Researcher: This site is a mostly helical surface where acidic side chains lie beside hydrophobic ones, so a binder must cover nonpolar groups while compensating any charge it shields from water. The target is the PTS lactose/cellobiose transporter subunit IIA from Faecalibacterium, and the binder is a nanobody.

Target: MTEEQLQETITEIAFEIIANVGTARGMYIEAIQEAKAGNFDQAAQLLKDGKEAFVQGHHSHVDLLEWQGQGLTWKTNIYLMHAEDQLMAADAFETIATEFIEVHKELQELKAKL

Starting nanobody: QLQLVESGGGLVQAGGSMRLSCAASGTGDIKRMGWHRQAPGKQRELVARIRSGLPNYDDSVKGRFTISRDNTKNTVYLQMNSLKVEDTAVYYCAAQTSGGTRWKLSLFQYWGQGTQVTVSS

Folding the sequences together gives this model.
Amino acid sequence: MTEEQLQETITEIAFEIIANVGTARGMYIEAIQEAKAGNFDQAAQLLKDGKEAFVQGHHSHVDLLEWQGQGLTWKTNIYLMHAEDQLMAADAFETIATEFIEVHKELQELKAKL
Amino acid sequence: QLQLVESGGGLVQAGGSMRLSCAASGTGDIKRMGWHRQAPGKQRELVARIRSGLPNYDDSVKGRFTISRDNTKNTVYLQMNSLKVEDTAVYYCAAQTSGGTRWKLSLFQYWGQGTQVTVSS
């Protein structure tokens, strides 16, 4: 594998990470919206689907870490940096969505007492 | 749906070499392939994996084993050199498709039946 082929492969993997964790982030945000609408079963399903998408991106991130740990090197580029920032964002949104779903459950319970 | 069939196992003297093959058949775009092994009384452990022509190795086999893949035949190989008695195990082929198995968090979703490798002193 040439240096150019390696760089192209790494960049394609960065795009795959962005796509997978972007899908996860979108599902987590949609889960919050479903919970806001009272659709808690759908919200739970979206969290589960989002986690699966996130894990696919995370596996690719782990591939990059392990290749670098074995001594493989490539040039950093904006796509690789963006893959990392989007992975962190999606990971944070899992927690945020989980907490907001619980908030909306409690809000709905309180409204039912009024 | 993938089926994985290993071949090439058997008995070999310490210091010798052996090549394992695993042919994948069925549907699905294969993203990763790998080899795991399970020695008697031990847990199954990853030996090597490959994605997009890029390999990863467990430290215990680095420099002695080589994983490669023929994408035209959907076949992965494990060339094992400088074999040691401690390499004795059942070796399993594993694969991950790009579509993924629904709801699974593990790296690999498809497994072969295993092939015995025995290294005698």

Modeller: All structures and binding outcomes here are computed, with no measurements behind them. Numbering is sequential along each chain, rather than by an antibody scheme. Each variant carries nanobody substitutions and is compared with the template, the best design so far.

Researcher: What do R32E in CDR1 and W103L in CDR3 do together?

Modeller: The variant scores far below the template and has no reliable pose. R32 forms a salt bridge with target D63 and contacts H59, while W103 lies against target K48 and D49. A glutamate probably repels D63, though neither substitution is isolated.

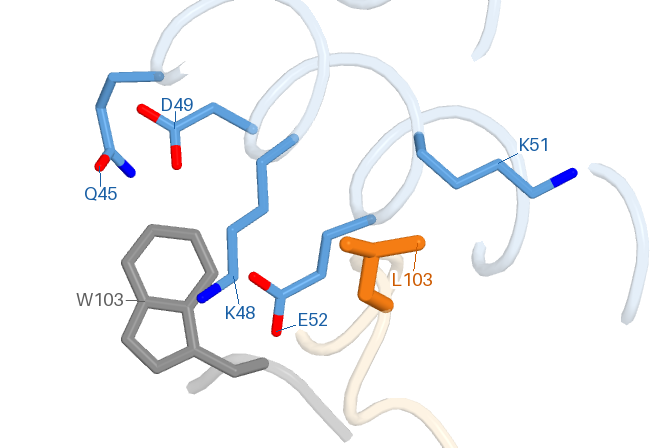
W103L overlaid on the template's pose near target K48, D49 and E52, with the old side chain gray, the new orange and target residues blue. Here and below, any dashes link polar atoms that lie close in one sampled model; the text follows the consensus of the predictions, so the two can differ.

Researcher: And L54V, in CDR2?

Modeller: It is predicted to impair binding severely. L54 nestles among target M1, L6, W67 and L72, whereas the variant cannot be placed confidently. The shorter valine may fail to fill this hydrophobic patch.

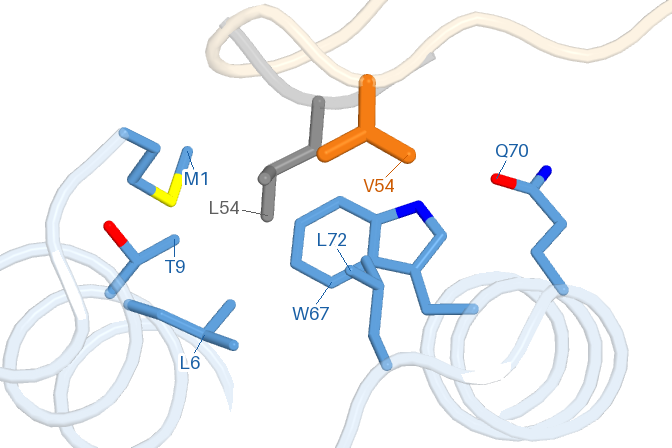
L54V beside target M1, L6, W67 and L72.

Researcher: What about R51N with S52T, in the same loop?

Modeller: The pair is computed to be strongly unfavorable, leaving the pose uncertain. R51 bridges target E16 and D63, hydrogen-bonds to S60 and rests against I13 and W67, while S52 only grazes target M1 and T9. Losing arginine's charge and reach is a plausible cause, but the effects are not separated.

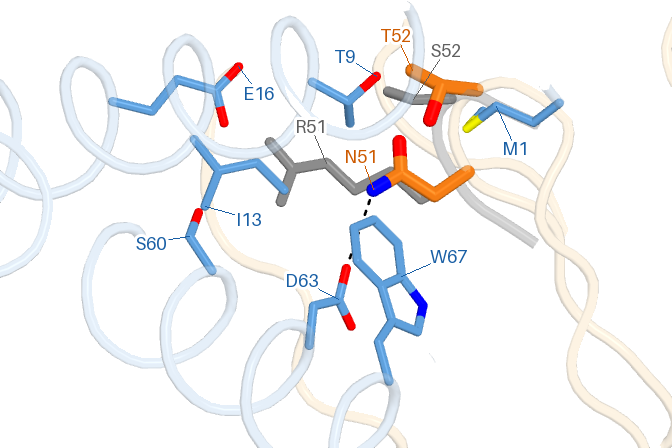
R51N and S52T near target I13, E16, S60, D63 and W67.

Researcher: How does N56T fare, also in CDR2?

Modeller: It scores far below the template. N56 lies against target E66 and Q70 and hydrogen-bonds to the latter. No dependable pose emerges with threonine, whose branching near the backbone may fit poorly.

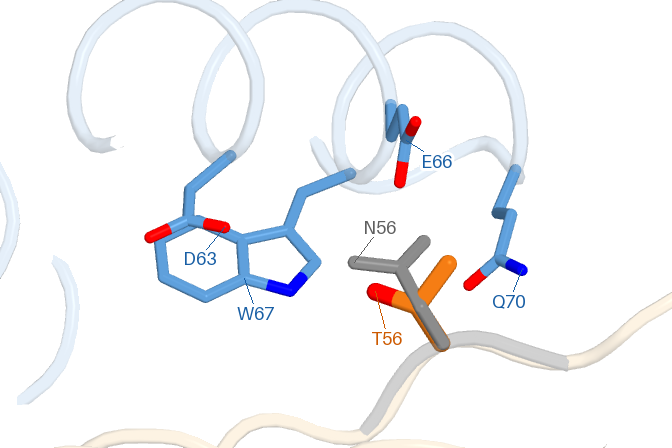
N56T overlaid on the template's pose near target E66, W67 and Q70.

Researcher: And N56F?

Modeller: This is predicted to improve binding, and it becomes the template. F56 loses the hydrogen bond but still covers target E66 and Q70. Nanobody P55 gains a backbone hydrogen bond to target W67, and nanobody K62 meets Q70. The flat ring may help seat the loop.

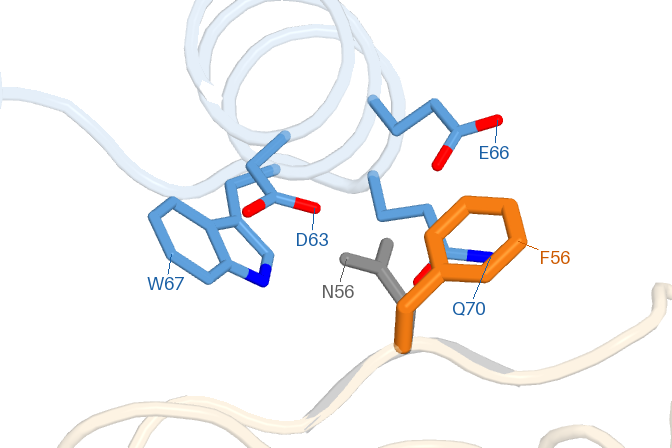
N56F beside target E66, W67 and Q70.

Researcher: What happens with K104S and S106Q in CDR3?

Modeller: The variant scores above the template, and both substitutions carry forward. K104 skims target E52 and Q56, and S104 only Q56, while position 106 brushes target H59 either way. These marginal contacts do not explain the gain.

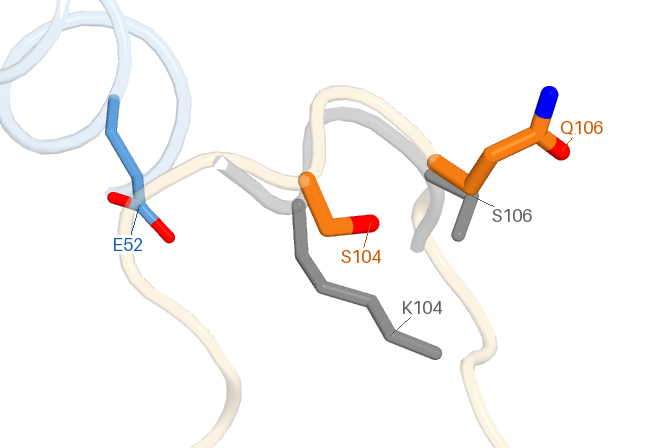
K104S and S106Q with target E52.

Researcher: What about R49L with Y57D, in CDR2?

Modeller: They are computed to be highly unfavorable, with no trustworthy pose. R49 pairs with target D63 and E66, and the Y57 backbone hydrogen-bonds to target Q70. Removing a positive charge and adding a negative one may suit this acidic surface badly, but neither can be singled out.

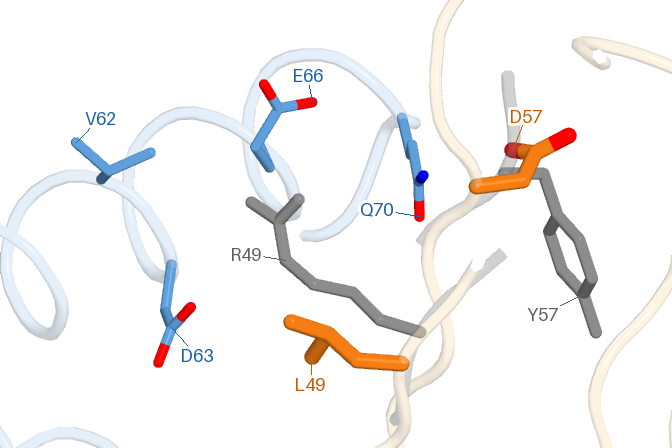
R49L and Y57D near target D63, E66 and Q70.

Researcher: And L54S with F56V?

Modeller: That variant scores far below the template, and its placement is unresolved. It gives up the leucine in the target's hydrophobic patch and the ring over target E66 and Q70. Either smaller side chain could leave too little contact.

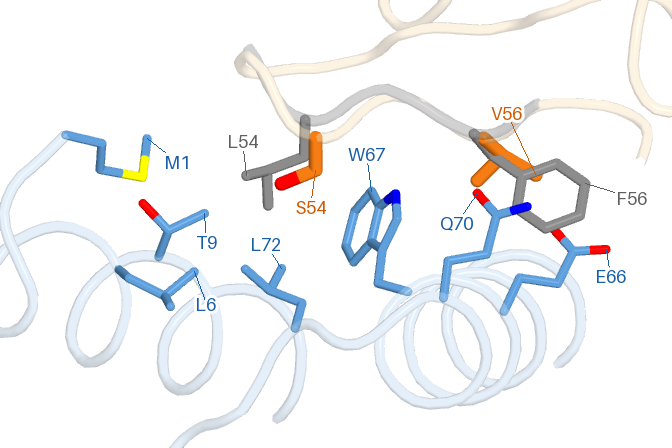
L54S and F56V overlaid on the template's pose near target L6, E66, W67, Q70 and L72.

Researcher: What does W103G do?

Modeller: It is computed to be favorable and joins the template. By now W103 only grazes target E52, as does glycine, and nanobody Q96 loses its hydrogen bond to target Q56. The contacts leave the gain unexplained, though shedding a little-used bulky ring might let CDR3 relax.

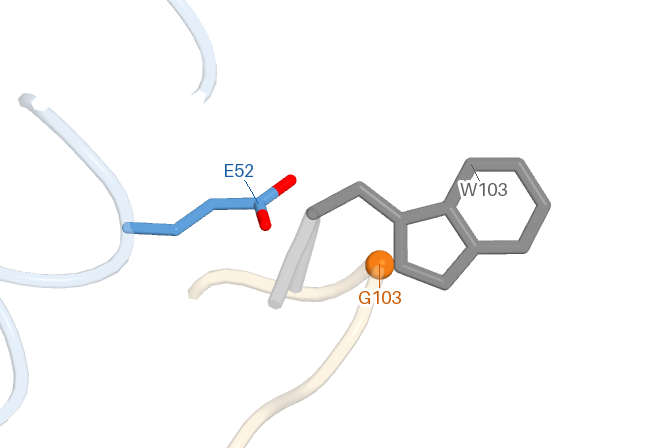
W103G beside target E52.

Researcher: And L107M, further along CDR3?

Modeller: It scores level with the template, so leucine stays. Both residues rest against target H59, suggesting that either flexible hydrophobic side chain serves.

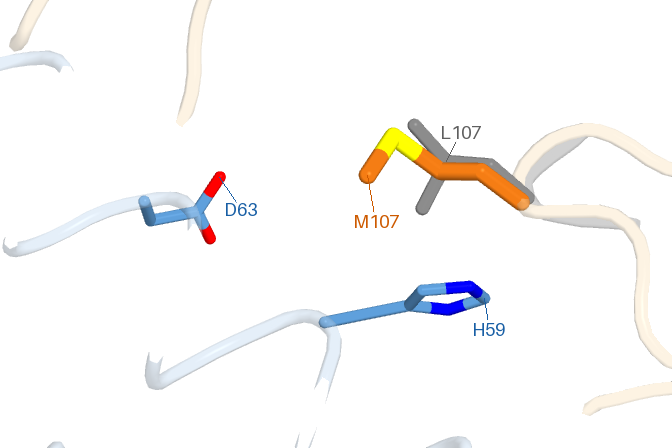
L107M near target H59 and D63.

Researcher: How about R49Y with R51H?

Modeller: Together they are predicted to impair binding greatly, and no credible pose remains. In this template R49 pairs with target E66, and R51 with E16 and D63. Two largely neutral rings probably cannot replace those salt bridges, although each one's share is unknown.

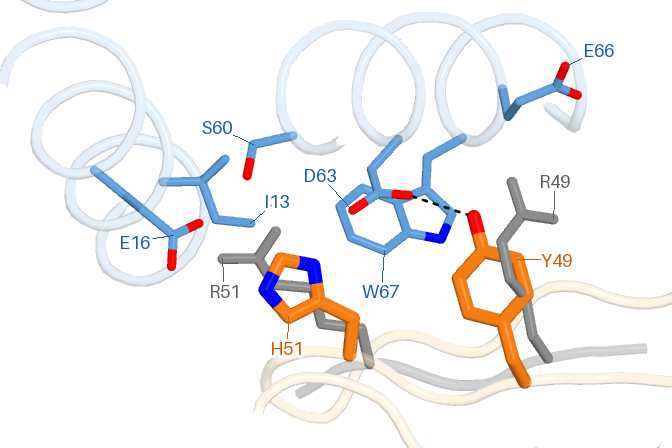
R49Y and R51H near target E16, D63, E66 and W67.

Researcher: What about R51F alone?

Modeller: It scores far below the template. Phenylalanine keeps contact with target I13 and W67 and adds T9 and E12, but loses the salt bridges and the S60 hydrogen bond. Elsewhere, nanobody R32 gains a bridge to target E16, R49 one to D63, and L54 reaches T9. Apparently none of this replaces arginine's polar network.

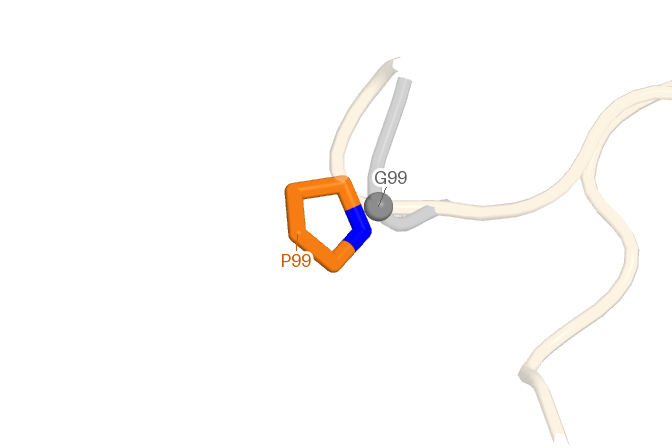

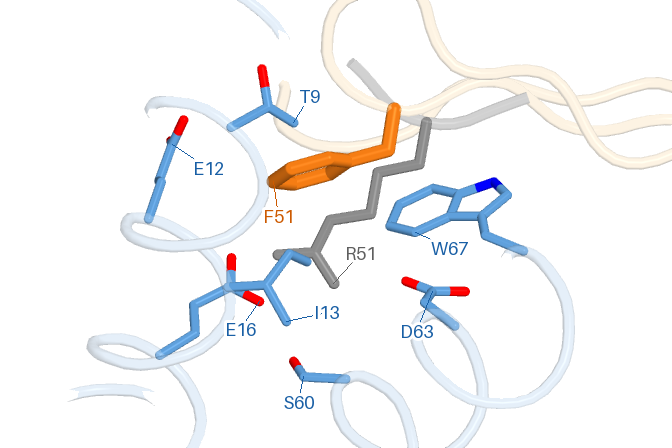

R51F among target T9, E12, I13, E16, D63 and W67.

Researcher: And R49H alone?

Modeller: It is computed to be about neutral, and the template keeps arginine. The salt bridge to target E66 becomes a hydrogen bond, so a polar partner may be enough here.

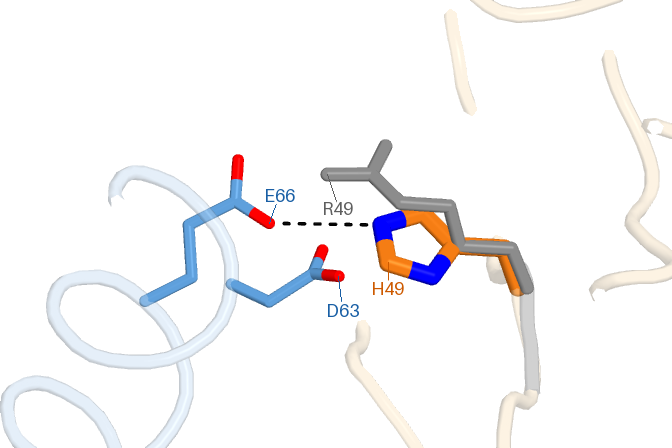
R49H beside target D63 and E66.

Researcher: What does K31I do in CDR1?

Modeller: It is predicted to impair binding. K31 forms a salt bridge with target E16, whereas isoleucine merely brushes target Q56. Nanobody R49 regains its bridge to D63 and Q96 its hydrogen bond to Q56, seemingly too little to offset the lost charge pair.

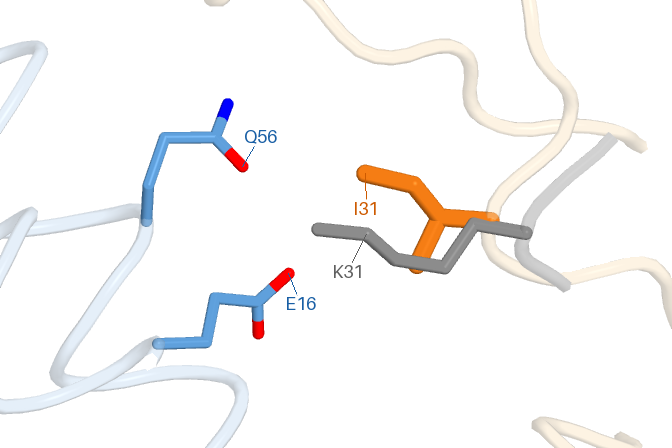
K31I near target E16 and Q56.

Researcher: And F56Y with L105P in CDR3?

Modeller: The pair scores below the template. Tyrosine still covers target E66 and Q70. L105 lies against target K51, E52 and V55, while proline instead makes a backbone hydrogen bond to H59. Nanobody K31 and the G103 backbone gain hydrogen bonds to target Q56 and E52, respectively. Lost leucine packing may be the cost, but the added hydroxyl could also matter.

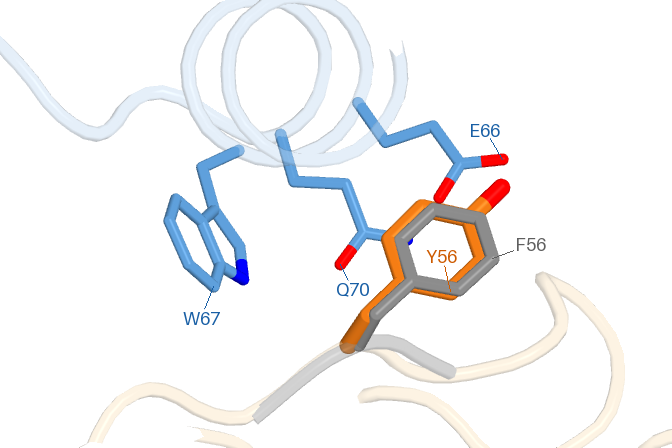
F56Y beside target E66, W67 and Q70.

Researcher: What about R32L?

Modeller: It is computed to be strongly unfavorable, with no reliable placement. Leucine cannot keep R32's salt bridge to target D63. Like the earlier variant containing glutamate here, this suggests that the positive charge matters.

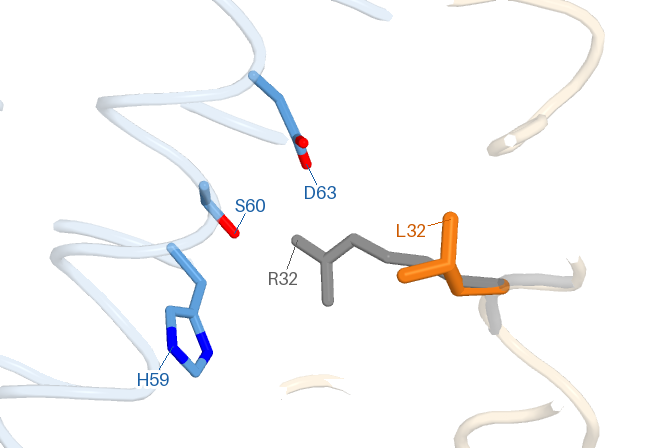
R32L overlaid on the template's pose near target H59, S60 and D63.

Researcher: Which design comes out best overall?

Modeller: The one carrying N56F, W103G, K104S and S106Q. It scores far above the start, and its interface is confidently predicted.

Final nanobody: QLQLVESGGGLVQAGGSMRLSCAASGTGDIKRMGWHRQAPGKQRELVARIRSGLPFYDDSVKGRFTISRDNTKNTVYLQMNSLKVEDTAVYYCAAQTSGGTRGSLQLFQYWGQGTQVTVSS

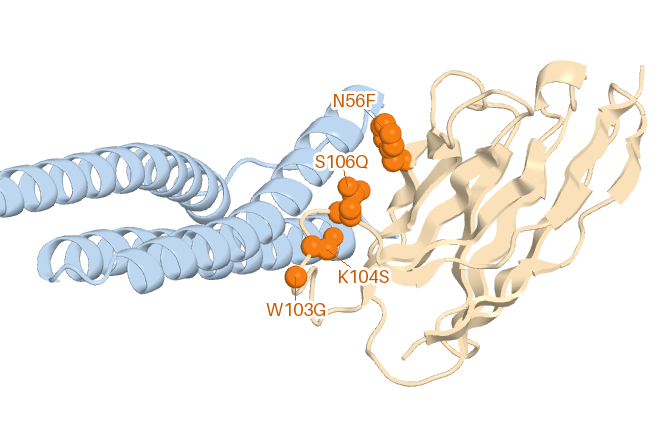
The final complex, with the target pale blue, the nanobody pale orange and side chains that differ from the start as orange spheres.

Researcher: So what does this target want from a binder?

Modeller: The predictions favor positive side chains facing its acids: nanobody K31 at target E16, R32 at D63, and R51 spanning both. Position 49 tolerates a histidine that hydrogen-bonds to target E66. They also favor leucine at 54 for the hydrophobic patch and phenylalanine at 56 over target E66 and Q70, flanked by backbone hydrogen bonds from P55 and Y57.

In CDR3, position 103 needs no bulk, 107 accepts leucine or methionine, and L105 is probably worth keeping. The predictions argue against hydrophobic replacements at 31, 32 or 51, a shorter side chain at 54, and a small branched one at 56.